# Mutating a minibinder against a DinB family protein

The target, a DinB family protein from a Chloroflexota bacterium: MSHRQDALRAKLVEAQRELLQTLDTVSDDDWQRVGPNNEGWSIRDLLVHLTTSEVGFVPTLKKMAAGQGGVPQDFDPNRWNAGQSRRNTEASPAMLRQQLETAHQEMLQLLETLDDTALDQRGHMSSGVDGSTEDNFLLVASHKRSHTEDMRAALSQASNVAS

The starting design, a 91-residue minibinder: MSDENKSLYADLSDYYFLFLFKFEGKWVLNFMNYDGYGPGIITIDTEEVLASEENLLNEIREIAEEYEIELTPERIEALKDFYKEYLELSQ

The predicted pose of the binder on its target:
Amino acid sequence: MSHRQDALRAKLVEAQRELLQTLDTVSDDDWQRVGPNNEGWSIRDLLVHLTTSEVGFVPTLKKMAAGQGGVPQDFDPNRWNAGQSRRNTEASPAMLRQQLETAHQEMLQLLETLDDTALDQRGHMSSGVDGSTEDNFLLVASHKRSHTEDMRAALSQASNVAS
Amino acid sequence: MSDENKSLYADLSDYYFLFLFKFEGKWVLNFMNYDGYGPGIITIDTEEVLASEENLLNEIREIAEEYEIELTPERIEALKDFYKEYLELSQ
Repeated sequence: MSHRQDALRAKLVEAQRELLQTLDTVSDDDWQRVGPNNEGWSIRDLLVHLTTSEVGFVPTLKKMAAGQGGVPQDFDPNRWNAGQSRRNTEASPAMLRQQLETAHQEMLQLLETLDDTALDQRGHMSSGVDGSTEDNFLLVASHKRSHTEDMRAALSQASNVAS
Repeated sequence: MSDENKSLYADLSDYYFLFLFKFEGKWVLNFMNYDGYGPGIITIDTEEVLASEENLLNEIREIAEEYEIELTPERIEALKDFYKEYLELSQ
């Protein structure tokens, strides 16, 4: 692996380690807790969000690295409708975590195949800005770390968690 | 790589895709979107749907009708390739 691949891998692995360590501390009573920074999202909502993001980032990164762009330019994050009832599965936290872990490993495997040209490819990111494949890998790591902090803040709030 | 890290993807449109992964030794097929802002994971009855290529195509045609997805001939062939890859991984 190149120095760029090594640096990106380290950020992804560290972000994943921090997330999994935090999830290991979440008890059954904690999943519905809401922290100060979550805009009303519970810890479970944060896990769903991170899982769907991680799973969707894999094919997005593959397309971007191949020079096929990122998400569509007319992407509208508010575009969801009656199909939401079929989208909102009651997947357990364990199943959500397995999906996220599977996608994380796929992402590391993808990264190992990319040369500098692939890392330099540019596209439209789901964040609403244009960036490189490398920028998108960095976003994956920073996004995961940010929501891990949101979970930790929710866990540290006053609660009815047994001592 | 353990069996729990095997996965497959198939695009259905610019916004929707299939994600197949293993959980506790069993395959799980999800219908998902790319938007990242609407946390939606729809678990499909994986055992029945993956029992045959025909079952998969029939289920995806129903989903496509519901979500107004255009299944081009290219996407239908990609679904057949997805099913073939699933069979190869399941051996």

The binder lays three strands against a helical face of the target that includes Val55, Pro59 and the stretch from Met95 to Glu106. Its loops reach toward target Pro72 and Phe75. Nothing here is measured in a laboratory: every structure and every effect is a computed prediction. Each mutant is built on the current lead, initially the starting design, and compared with it.

## 1. S7Y, Y9L and F19Y

This mutant has greatly diminished predicted binding. On the binder's first strand, Tyr7 gives up serine's hydrogen bond to target Glu106, and Leu9 keeps target Pro59 but loses Val55 and Val58. On the second strand, Tyr19 loses target Gln99. Thinner coverage of the nonpolar patch may contribute, and the mutations are dropped.

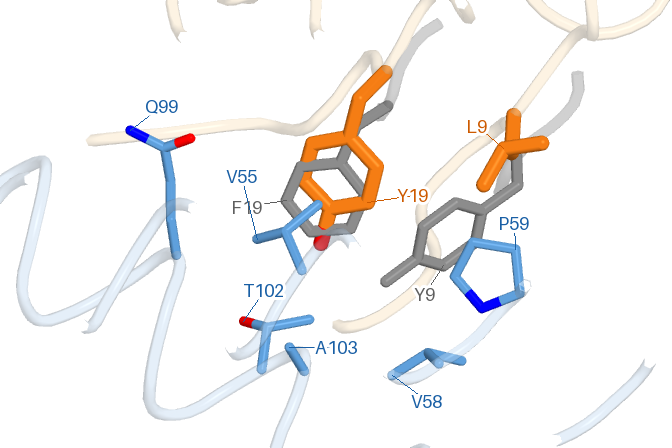
F19Y and Y9L near target Val55, Val58, Pro59 and Gln99, with old side chains gray, new ones orange and target residues blue. Only one of the repeated predictions is pictured each time, with dashes for its possible hydrogen bonds; the description keeps to bonds found in a majority of the models.

## 2. K6H, Y9R and F17D

Modelling places this mutant below the current lead. The binder shifts, although loop position 6 still only grazes the target. Arg9 forms a salt bridge with target Glu106 but leaves Val58 and Pro59, while Asp17 on the second strand loses phenylalanine's packing against target Val55 and Gly56. Charges probably suit this nonpolar surface poorly.

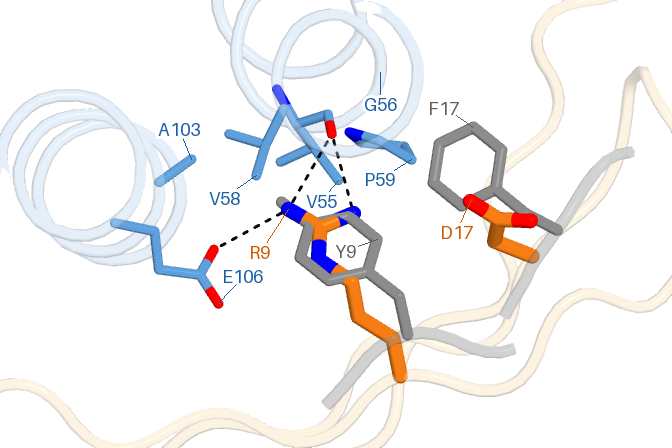
Y9R and F17D near target Val55, Gly56, Pro59 and Glu106.

## 3. E4Q and D35N

With these two loop mutations, the binder's hold is predicted to loosen sharply. Gln4 keeps a backbone hydrogen bond to target Gln98 but loses the one to Thr102. Asn35 trades packing on target Phe75 for a backbone hydrogen bond to Arg79. The binder also shifts, so neither lost charge can be singled out.

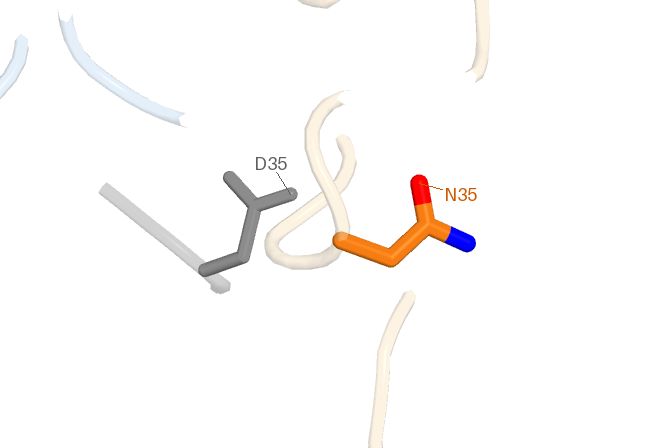
D35N, with the old binder laid onto the new pose and no target residue close enough to draw.

## 4. N5T and I63R

This mutant has diminished predicted binding. Binder Thr5 rests against target Gln105 as asparagine did, and position 63, in the binder's second helix, has no steady contact before or after. The contacts do not explain the decline.

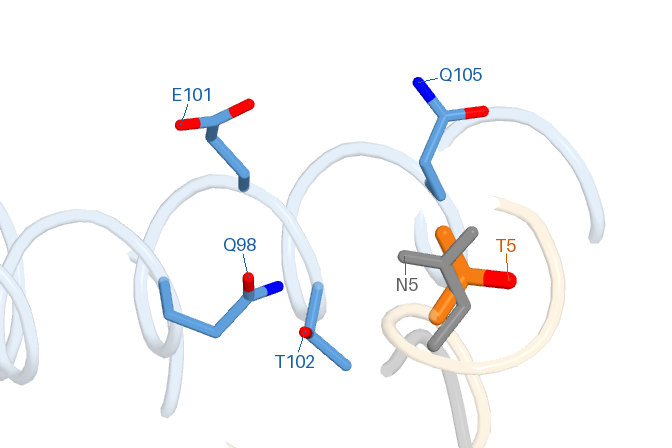
N5T near target Glu101, Thr102 and Gln105.

## 5. M1E, Y34R and I41L

The prediction puts this mutant far below the current lead. In the binder's loops, Glu1 loses a faint contact with target Gln109, and Leu41 keeps target Thr52 while adding Leu96. Binder Tyr34 packed on target Pro59 and hydrogen-bonded to Lys63; arginine instead brings a positive charge near that lysine. Repulsion is a plausible cause.

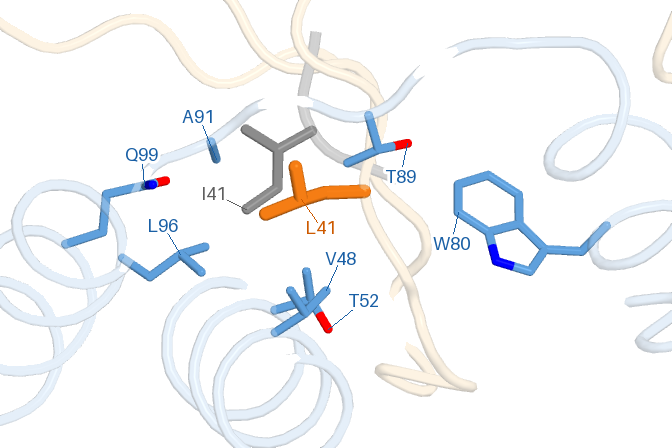
I41L near target Thr52, Thr89 and Leu96.

## 6. N5Y, Y34I and T43I

Provided these mutations are present, the binder's hold is expected to tighten. Binder Tyr5 extends beyond target Gln105 to cover Thr102 and Glu101, hydrogen-bonding to the latter. Loop residue Ile43 meets target Ala91, where threonine had no steady partner. These gains seem to outweigh the loss of target Pro59 and Lys63 by binder Ile34. All three are carried forward as the current lead.

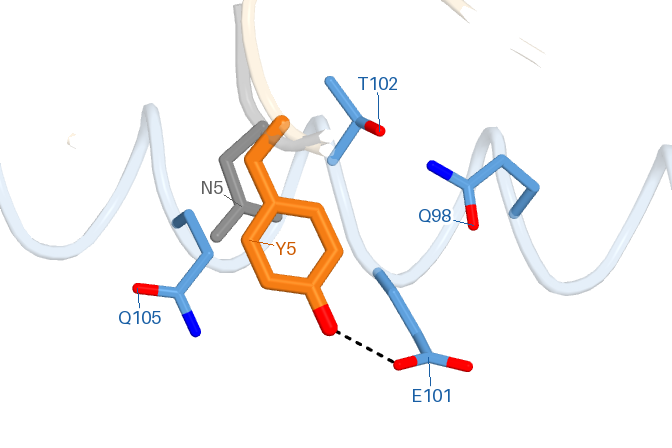
N5Y near target Glu101, Thr102 and Gln105.

## 7. I41P and Y67F

This mutant has enhanced predicted binding. Binder Pro41 replaces packing on target Thr52 with several glancing contacts, and Phe67, in the second helix, moves from target Arg87 to Trp80. Binder Phe31 and Ile42 also gather on Trp80, and Ile43 pairs its backbone with target Asn88. Proline restricts the backbone and may help position this loop, though its effect is not isolated. Both mutations join the lead.

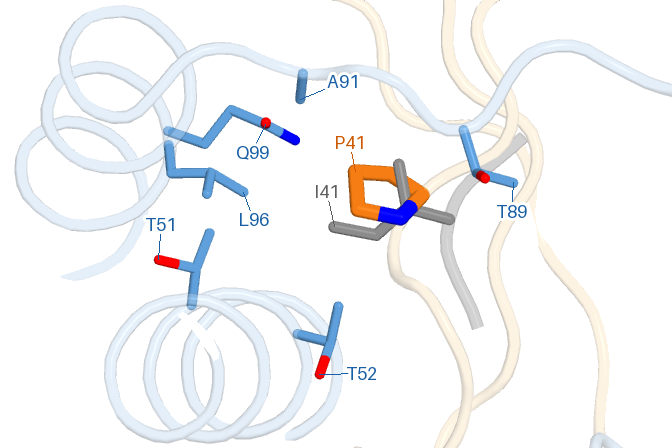
I41P near target Thr52, Thr89, Ala91 and Leu96.

## 8. Y5F and F19V

Modelling ranks this mutant far below the current lead. Without a hydroxyl, binder Phe5 loses target Glu101. The shorter Val19 keeps target Val55 but no longer reaches Gln99 or Thr102. Either loss could matter; both replacements of binder Phe19 so far lose Gln99 and accompany large declines.

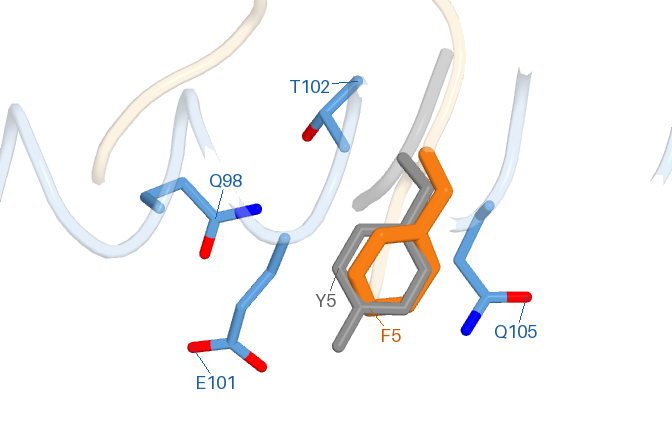
Y5F near target Glu101, Thr102 and Gln105.

## 9. F21L, K22M and I63V

With these mutations, the predicted hold loosens. On the second strand, Leu21 gains target Thr102 but leaves Met95 and Gln98, suggesting that a broad ring fits better. Binder Met22 keeps the backbone hydrogen bond to Gln98, and Val63, like isoleucine, only brushes target Arg87. Binder Ile43 also loses its pairing with target Asn88.

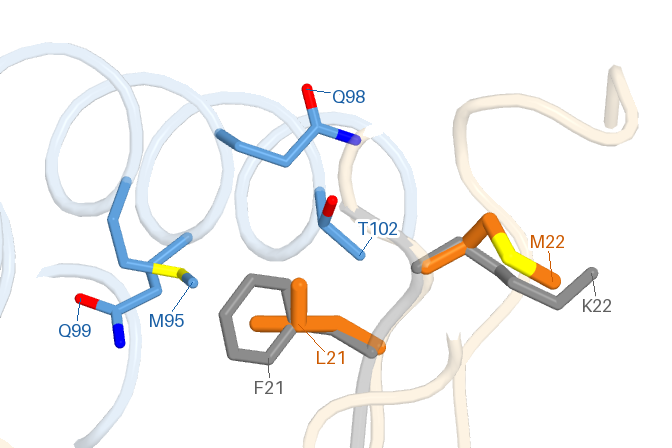
F21L and K22M near target Met95, Gln98, Gln99 and Thr102.

## 10. N33G and P41I

This mutant roughly preserves predicted binding. Gly33, on the third strand, gives up packing against target Trp80, while binder Ile41 regains target Thr52. Binder Asp35 finds new hydrogen bonds to target Gly56 and Thr60, which may compensate. Proline at 41 thus appears dispensable in this setting, but the lead is unchanged.

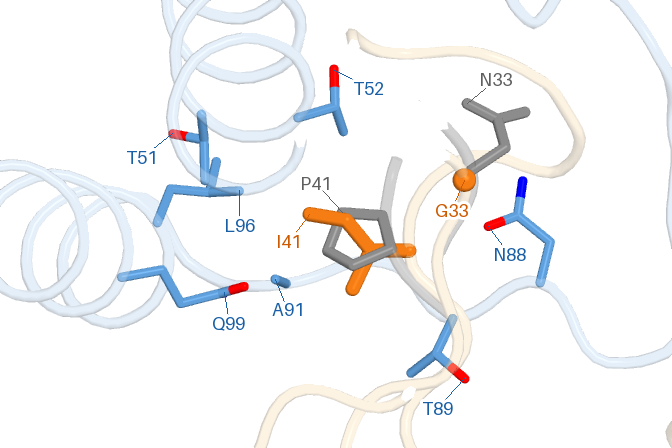
P41I and N33G, with target Thr52, Thr89 and Leu96.

## 11. N30L and G36Y

The prediction places this mutant below the current lead. Leu30, on the third strand, packs more closely on target Gln99. Loop residue Tyr36 rests on target His49 but loses glycine's backbone hydrogen bond to Thr52. Binder Phe31 and Ile42 leave target Trp80 and the Asn88 pairing disappears, so the added bulk may displace the loop.

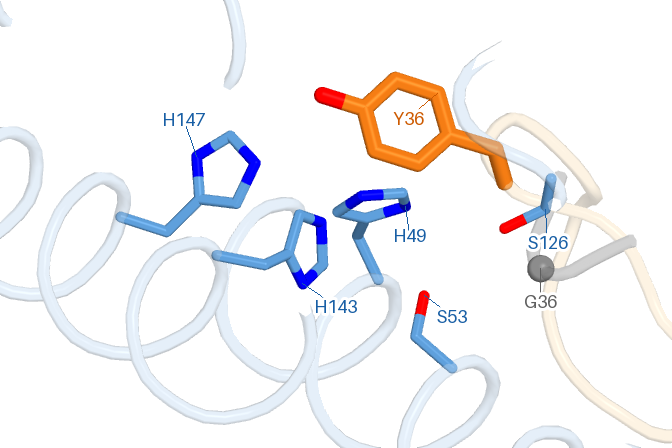
G36Y near target His49 and Ser53, with the old binder laid onto the new pose.

## 12. M1S and Y15F

With these mutations, the binder's hold is expected to stay about the same. Binder Ser1 loses target Gln105 and Gln109. Loop residue Phe15 keeps target Pro72 and Phe75 but drops tyrosine's hydrogen bonds to Asp74. The lost contacts appear to contribute little, and the lead stands.

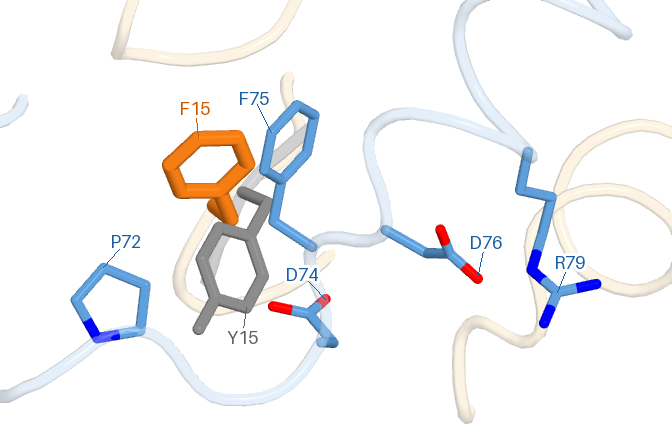
Y15F near target Pro72, Asp74 and Phe75.

## 13. Y9F and F21Y

This mutant has enhanced predicted binding. Binder Phe9 loses a hydrogen bond to the backbone of target Val55, yet still covers Val55, Val58 and Pro59 and adds Glu106. Binder Tyr21 leaves target Met95 and hydrogen-bonds to Gln99. Both positions keep the ring that the earlier leucine and arginine replacements lacked, which may be why these changes are accommodated. The pair enters the lead.

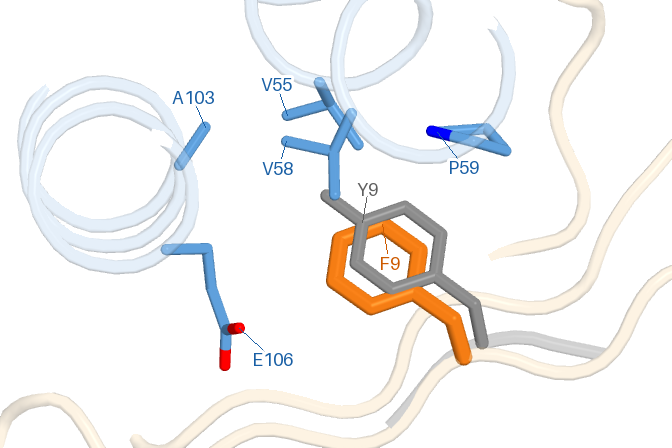
Y9F near target Val55, Val58, Pro59 and Glu106.

## 14. Y21F and I34F

Modelling puts this mutant about level with the current lead, which stays. Binder Phe21 exchanges the hydrogen bond to target Gln99 for packing on Met95. Binder Phe34 leaves target Val71 for Gly56, Pro59 and Phe75, adding a backbone hydrogen bond to Ser126. Either the hydroxyl at 21 matters little or the larger residue at 34 offsets its loss.

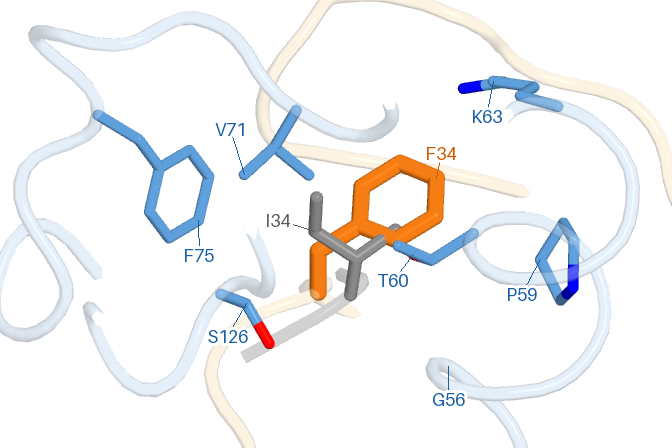
I34F near target Gly56, Pro59, Val71, Phe75 and Ser126.

## 15. D35A and I43M

With this pair, the predicted hold is essentially maintained. Binder Ala35 still touches target Phe75, so a negative charge seems unnecessary there. Binder Met43 keeps the Asn88 backbone pairing and extends to target Glu90 and Met95, but binder Gly36 loses its hydrogen bond to target His49. Neither mutation is kept.

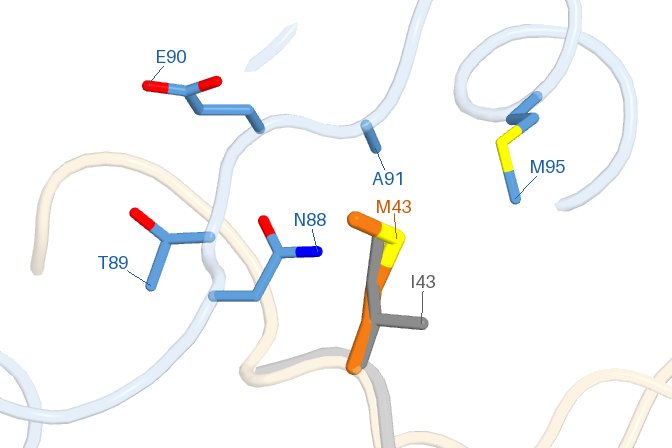
I43M near target Asn88, Glu90, Ala91 and Met95.

## 16. M32N and F67W

This mutant roughly preserves predicted binding. Asn32, on the third strand, loses methionine's packing on target Thr52 and Val55. Binder Trp67 keeps target Gly83 and adds Arg87, which also gains a salt bridge to binder Glu62. Gains and losses may cancel, and the lead is retained.

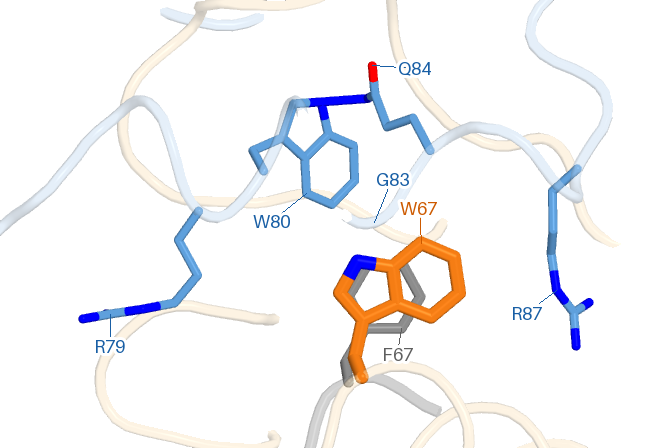
F67W near target Trp80, Gly83 and Arg87.

## The final design

The best design is mutant 13, which carries N5Y, Y9F, F21Y, Y34I, I41P, T43I and Y67F. Its modelled interface is confident, and its predicted binding is far better than that of the starting design.

Its sequence: MSDEYKSLFADLSDYYFLFLYKFEGKWVLNFMNIDGYGPGPIIIDTEEVLASEENLLNEIREIAEEFEIELTPERIEALKDFYKEYLELSQ

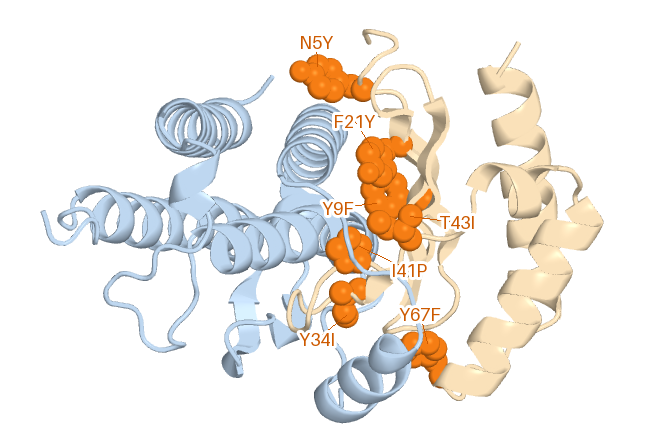
The final complex, with the target pale blue, the binder pale orange and side chains that differ from the start as orange spheres.

## What the target wants from a binder

The predictions favor aromatic side chains along the binder's strands: phenylalanines at 9, 17 and 19 around target Val55, and tyrosine or phenylalanine at 21 against target Gln98 and Gln99. At binder position 5 they favor tyrosine, which both packs and hydrogen-bonds to target Glu101.

They also favor a loop that pairs its backbone with target Asn88, with glycine at 36 and isoleucine or methionine at 43, while binder Phe31 and Ile42 pack on target Trp80. Binder positions 1, 15, 34, 41 and 67 accept some variation.

The changes to avoid are charges or smaller side chains over target Val55 and Pro59, tyrosine at binder position 19, a positive charge beside target Lys63, and bulk at binder position 36. Because every mutant combines mutations, these preferences remain inferences from the predictions.